# Mutating a helical minibinder against RuvA

The target was RuvA from Thermotogaceae, a subunit of the complex that drives branch migration of Holliday junctions. The binder was a 65-residue miniprotein with three helices.

Target sequence: MLVAVYGEVEGIKGNVVLLRVTDFVFQIHCDSKTVQSLKAGERVRLHTHLEFNQDGFTLYGFLDEEKLEVFEKITRVSKVGHRTALKILSSVEPDEFVYMIKSGDIERLSQVPGIGRKTAERLVSELKDEEFSITFTMNREYLDAVEALTVLGFSRSEARDAVRRVFKPNMNAEQIVKEALRLLSKKV

Starting binder sequence: GRRERRERFLREAAEALAEILRLAEESGSSEEFARRVYELRRESPNPNAVKLGVFLFVQEVQARQ

The site on RuvA was a largely hydrophobic set of strands, including V3, V5, Y6, V21, F24, F26, L50, F52, F57 and L59, bordered by loops at T22–D23 and N53–G56. Initially, the binder's first helix lay against target F52, its second against D23 and F24, and its third across the strands.

All structures and outcomes described here were computed, and none was measured in an assay. Each round mutated the incumbent, the best design up to that point. Mutations always refer to the binder.

## 1. R5H

The predicted effect of R5H was to strengthen binding greatly, and the variant became the incumbent. This first-helix position only grazed target Q54, whether as arginine or histidine. Elsewhere, binder N48 settled against target D55 and G56, while binder L52 lost contact with target F52. These small shifts did not explain so large a gain.

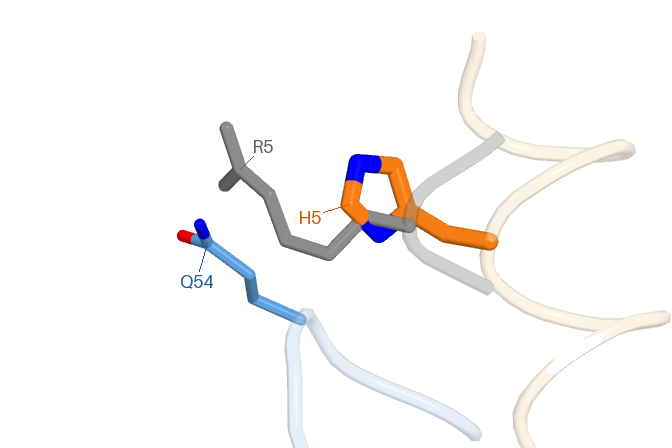
R5H beside target Q54, with the old side chain in gray, the new one in orange and target residues in blue. Only one of the repeated predictions is pictured each time, with dashes for its possible hydrogen bonds; a bond that most other predictions lack is treated as absent in the text.

## 2. R6V+L10W+E31K

R6V+L10W+E31K was binding-neutral in the prediction and was not retained. Both first-helix positions still rested on target F52, although one side chain had shrunk and the other had grown, and binder L52 regained that ring. Position 31 made no lasting contact with either charge. The surface around target F52 appeared to accept more than one arrangement of nonpolar groups.

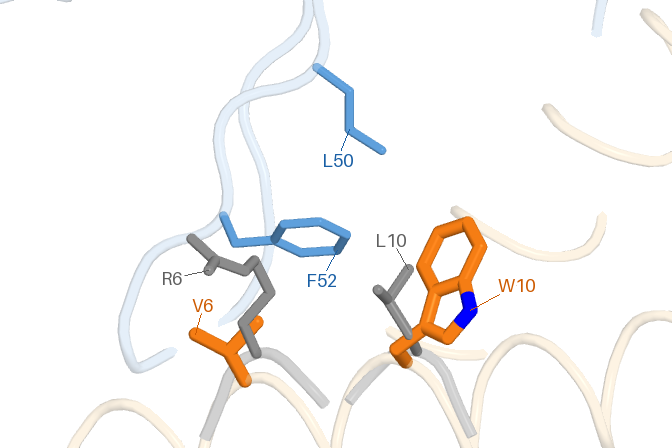
L10W and R6V with target L50 and F52.

## 3. V54A

The V54A variant's predicted affinity sank below the incumbent's. In the third helix, valine had touched both F24 and F26 of the target, whereas alanine reached only F24. Binder V58 picked up contact with F24, but this apparently did not make up for thinner packing against F26 in this design.

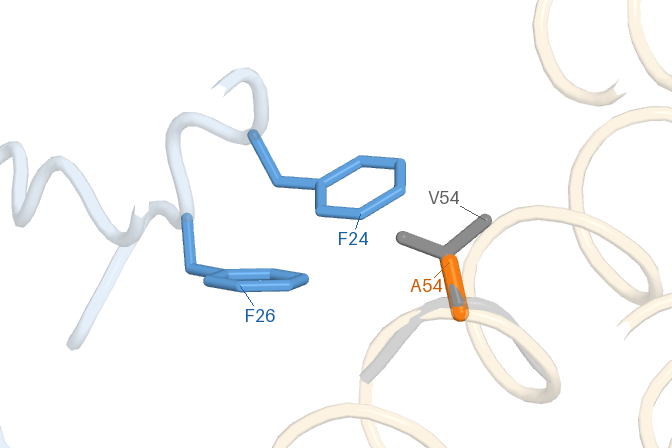
V54A with target F24 and F26.

## 4. R6K+A34V+Q62I

The R6K+A34V+Q62I variant seemed, in the model, to bind far less strongly than the incumbent. Binder K6 stayed on target F52 and binder V34 on target D23. Near the end of the third helix, Q62 had lain against target Y6 and hydrogen-bonded to its backbone; isoleucine, which has no polar side-chain group, contacted target V21 instead. The lost bond was a plausible cause, although the three mutations were not separated.

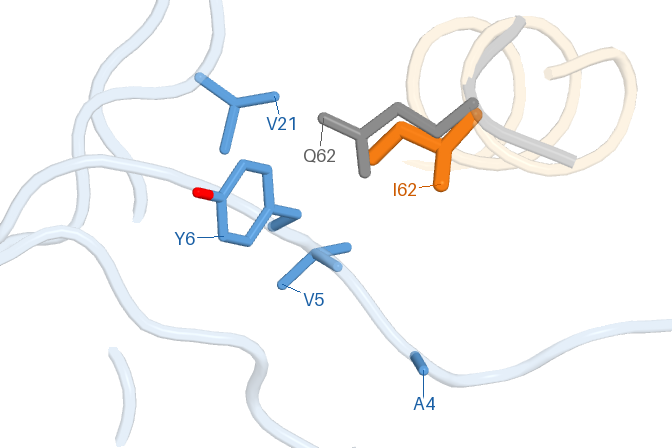
Q62I with target A4, V5, Y6 and V21.

## 5. L10V+K51M+L52F

The computed effect of L10V+K51M+L52F was to weaken binding. Binder V10 and M51 kept their respective partners, target F52 and F57. The new phenylalanine added target F52 to its contacts with L50 and F57, and binder H5 moved onto target Q54, but binder F55 lost target T48. The bulkier residue at 52 may have shifted the third helix on the strands.

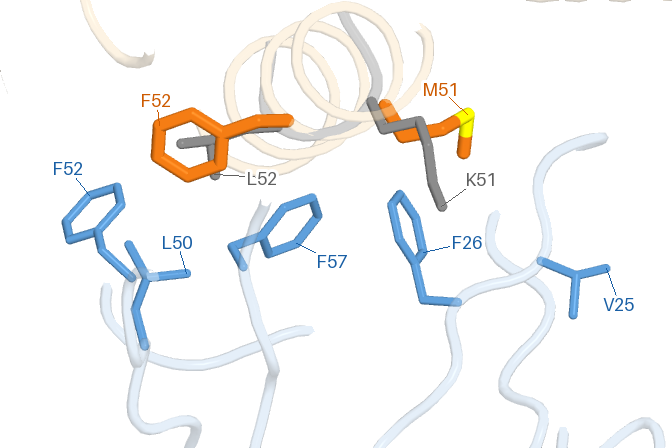
L52F and K51M with target F26, L50, F52 and F57.

## 6. R6L+F33H+V37A

R6L+F33H+V37A was a predicted loss for binding. Leucine preserved the contact with target F52. In the second helix, F33 and V37 had both covered target F24; alanine still reached it, but histidine scarcely did. Although binder A34 gained contact with the ring, smaller and more polar residues probably made a poorer cover for it.

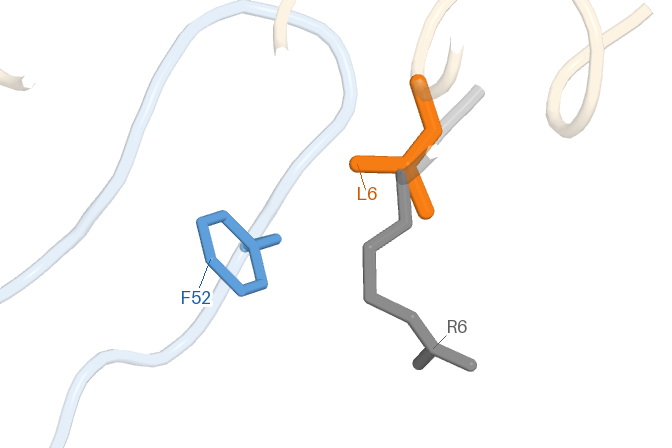
R6L beside target F52.

## 7. R6H+A34K+F55Y

The modelled affinity of R6H+A34K+F55Y fell below the incumbent's, and the binder adopted a different pose. Binder F55 had sat among target V5, F26, T48 and L59, whereas the tyrosine lay against M1, L50 and F52. Binder H6 lost target F52, and K34 exchanged target D23 for a hydrogen bond to Q27. Burying a hydroxyl in a nonpolar hollow may have been unfavorable, but the long lysine could also have displaced the binder.

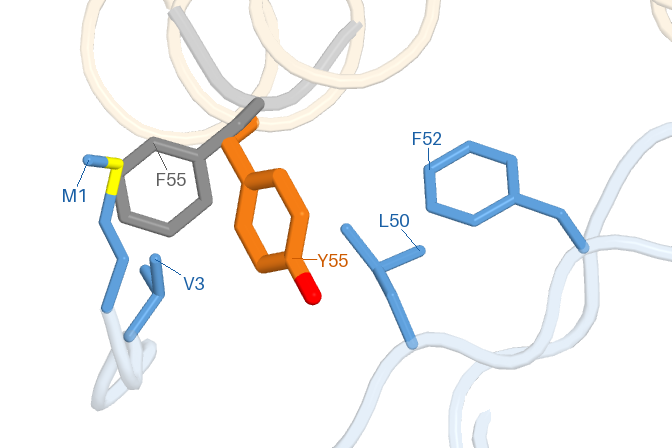
F55Y, with the old binder laid onto the new pose, and target M1, V3, L50 and F52.

## 8. H5R+K51M+F55W

The H5R+K51M+F55W variant appeared to bind more strongly in the prediction and became the incumbent. Tryptophan kept the phenylalanine's partners and extended to target I28, while methionine added target F26 to F57. The restored arginine now hydrogen-bonded to target Q54, which binder R2 also touched. Binder L52 recovered target F52, although binder F9 lost both F52 and F57, and N48 no longer packed against target D55.

Fuller hydrophobic packing on the strands was a likely contributor, but no single mutation could be credited. The result also showed that histidine at position 5 was dispensable in this combination.

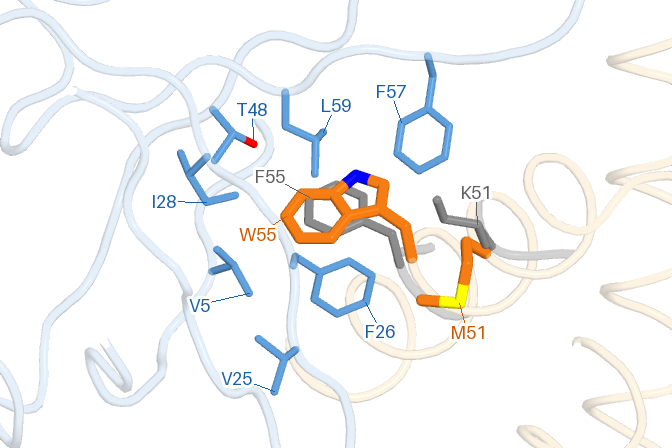
F55W and K51M with target V5, F26, I28, T48, F57 and L59.

## 9. E32D

The computed effect of E32D was to leave binding essentially as it was, and the incumbent stayed. Neither acid made lasting contact with RuvA from this second-helix position, so shortening the side chain while keeping its charge had little to disturb.

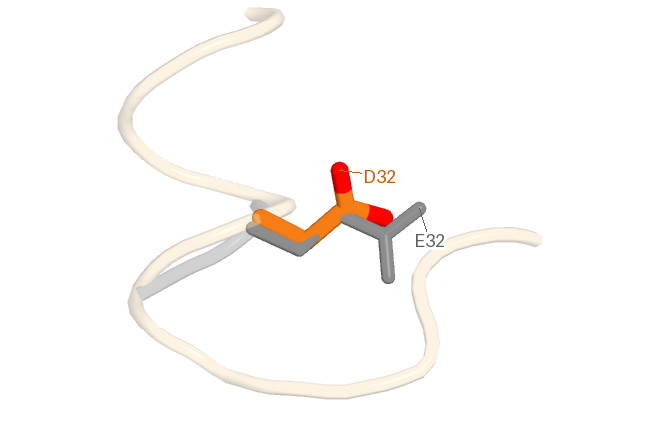
E32D, with no target residue close enough to be drawn.

## 10. A34G+L52V+V58I

A34G+L52V+V58I was a large predicted loss, and the variant could not be placed reliably on the target. In the incumbent, A34 had met target D23, L52 had bridged target L50, F52 and F57, and V58 had touched target V21 and F26. Glycine tends to destabilize helices, and valine has less reach than leucine, but without a dependable structure these explanations remained conjecture.

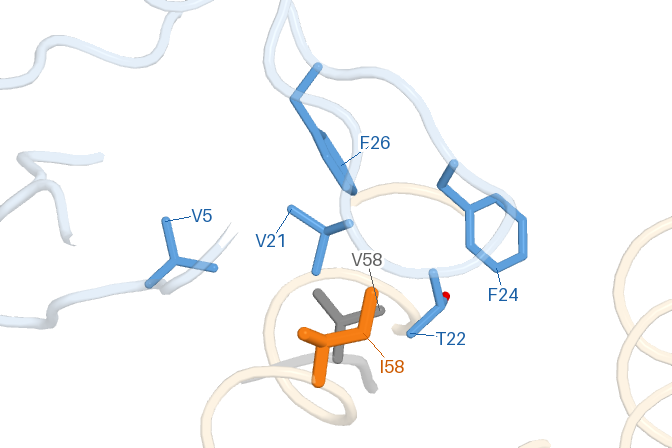
V58I with target V5, V21, T22, F24 and F26.

## 11. Q62A

The Q62A variant's expected affinity dropped below the incumbent's. Glutamine had packed against target V5 and Y6 and bonded to the Y6 backbone, whereas alanine merely brushed target L2. Binder Y38 also lost its hydrogen bond to the backbone of target D23. This single mutation isolated the value of Q62, whose length and amide presumably secured the end of the helix to the strand.

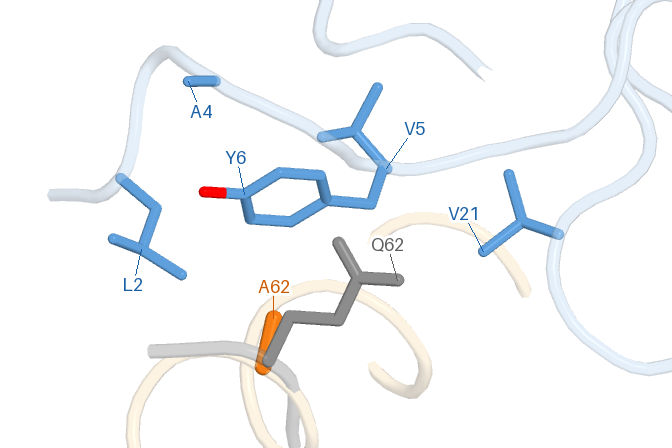
Q62A with target L2, A4, V5, Y6 and V21.

## 12. S30A+Y38R+N46A

The S30A+Y38R+N46A variant seemed to bind less strongly than the incumbent in the model. Positions 30 and 46 had been only marginally in contact. Binder Y38, however, had both lain on target F24 and bonded to the D23 backbone, and arginine did little more than graze D23. Binder V58 also lost target F26. Removing the tyrosine's two roles was the likeliest cause.

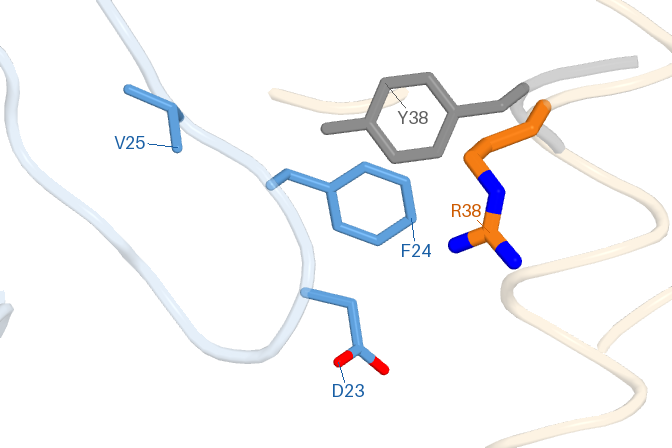
Y38R with target D23, F24 and V25.

## 13. M51Y+W55F+Q65R

The predicted effect of M51Y+W55F+Q65R was to weaken binding. Tyrosine kept target F26 and F57 and added a hydrogen bond to the backbone of target Q27, while binder F9 regained F57. Phenylalanine at 55 touched target L50 but no longer reached I28, and the terminal residue stayed clear of RuvA. The result was consistent with a preference for tryptophan, and showed that a new hydrogen bond did not guarantee a gain.

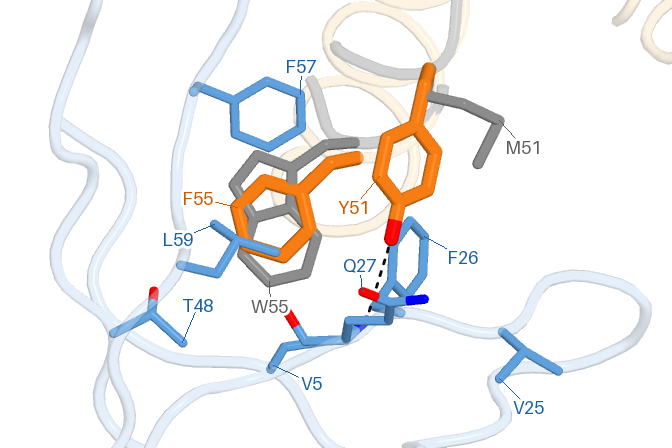
W55F and M51Y with target V5, F26, Q27, T48, F57 and L59.

## 14. R6I+F9E+A34P

R6I+F9E+A34P was a large loss for computed binding. Binder F9 had rested on target D55 and G56; glutamate left that loop and barely reached target F52. Binder I6 stayed on F52, but R2 and R5 lost target Q54, with R5 bonding to the N53 backbone instead. Binder P34 touched target D23 and F24. Repulsion between the glutamate and target D55, or distortion of the second helix by proline, could each have contributed.

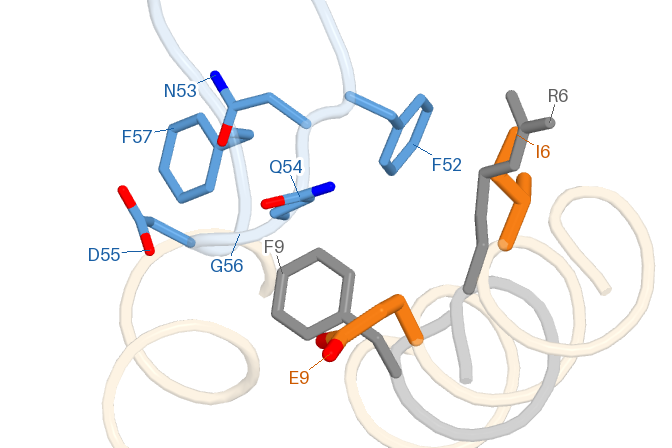
F9E and R6I with target F52, Q54, D55, G56 and F57.

## 15. F33Y+L52F+Q62Y

The predicted affinity of F33Y+L52F+Q62Y sank far below the incumbent's. The new residues at 33 and 52 kept their predecessors' partners, but Y62 left target V5 and Y6 and only skimmed T22. New hydrogen bonds, from binder S30 to target D23 and from binder Y38 to the V25 backbone in place of D23, did not rescue the design. The loss agreed with the earlier replacements of Q62, although L52F had also appeared in a weaker variant.

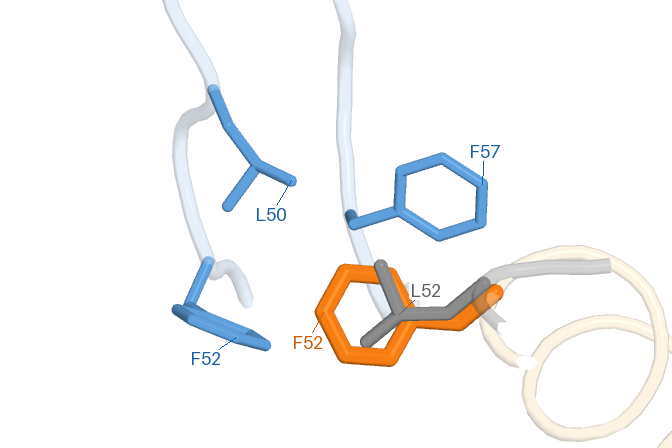
L52F with target L50, F52 and F57.

## 16. E31A+V54A+Q59V

The E31A+V54A+Q59V variant appeared to bind more strongly in the prediction and became the incumbent. Binder V59 kept the contact with target V3, offering it a nonpolar partner, and E31A removed a negative charge near target D23, which the alanine just touched. Binder F9 regained target F57, while S30 and Y38 formed the same bonds as in round 15.

Unlike in round 3, binder A54 reached both F24 and F26 of the target. The neighboring M51 and W55 may have changed how the helix sat, or the other two mutations may have outweighed a continuing cost of alanine.

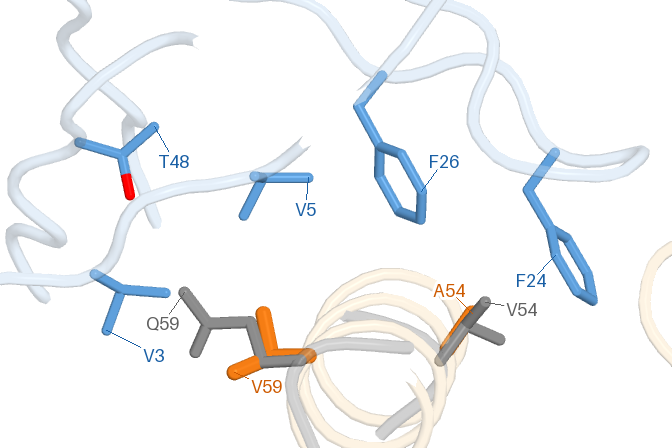
V54A and Q59V with target V3, V5, F24, F26 and T48.

## 17. R6I+G28E+N48S

The modelled effect of R6I+G28E+N48S was to leave binding about as it was, and the variant was not retained. Binder R6 had packed on target F52 and shared a backbone hydrogen bond with Q54; isoleucine lay against N53 instead. Serine gave up the bond from binder N48 to the target D55 backbone and only brushed that loop, while position 28 stayed out of contact. These peripheral interactions were apparently replaceable.

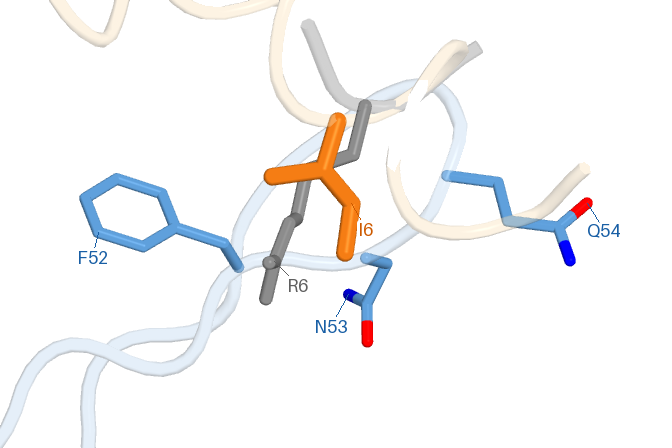
R6I with target F52, N53 and Q54.

## 18. F9Y+Y38H+W55M

F9Y+Y38H+W55M was a large predicted loss, and no dependable binding pose emerged. It altered an aromatic contact on every helix: F9 on target D55, G56 and F57, Y38 on target F24 and V25, and W55 in the hollow beside target I28. Flexible methionine would probably fill that hollow less well, but the individual effects could not be distinguished.

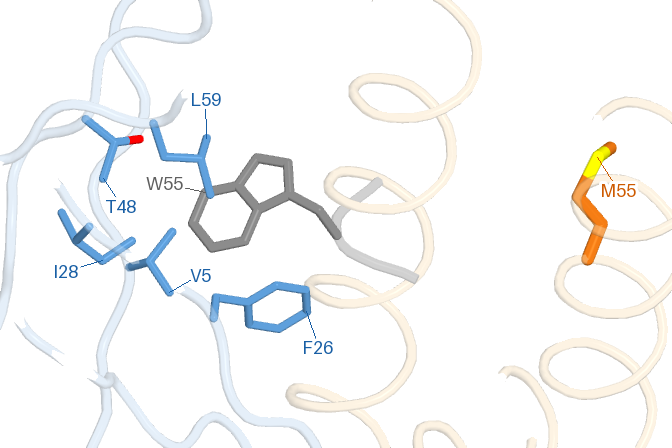
W55M, with the variant laid onto the earlier design's pose, and target V5, F26, I28, T48 and L59.

## What the predictions favored against RuvA

The best design came from round 16. It differed from the start by E31A+K51M+V54A+F55W+Q59V, and was predicted to bind far more strongly, through a confidently modelled interface.

Final binder sequence: GRRERRERFLREAAEALAEILRLAEESGSSAEFARRVYELRRESPNPNAVMLGAWLFVVEVQARQ

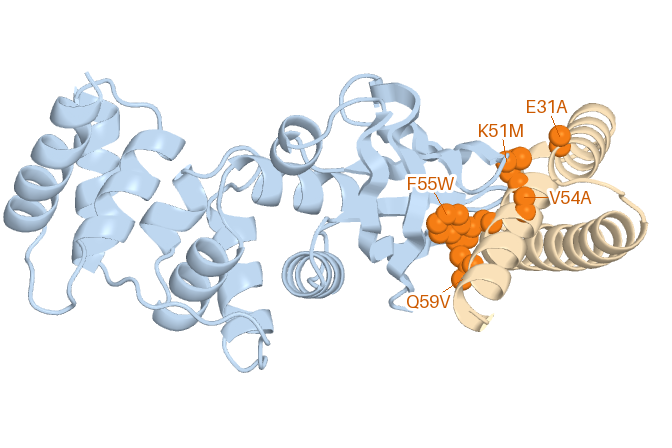
The final complex, with the target in pale blue, the binder in pale orange and the side chains that differ from the start as orange spheres.

The predictions favored a hydrophobic third helix across the target's strands. Tryptophan at binder position 55 spanned target V5, F26, I28, T48 and L59, with methionine at 51 on F26 and F57, and leucine at 52 on L50, F52 and F57. Small nonpolar residues at 54, 58 and 59 completed this face, although alanine at 54 was unfavorable when tried alone. The best-isolated polar preference was for glutamine at 62, bonded to the backbone of target Y6.

On the flanks, the predictions favored covering target F24 with binder F33, A34, V37 and Y38, and resting binder F9 on target D55, G56 and F57. Binder positions 6, 10, 28, 32 and 48 tolerated at least some change. The changes to avoid, mostly judged from combined mutations, were replacing Q62, putting phenylalanine or valine at 52, exchanging W55 for a smaller residue, placing an acid at 9, and introducing glycine or proline at 34.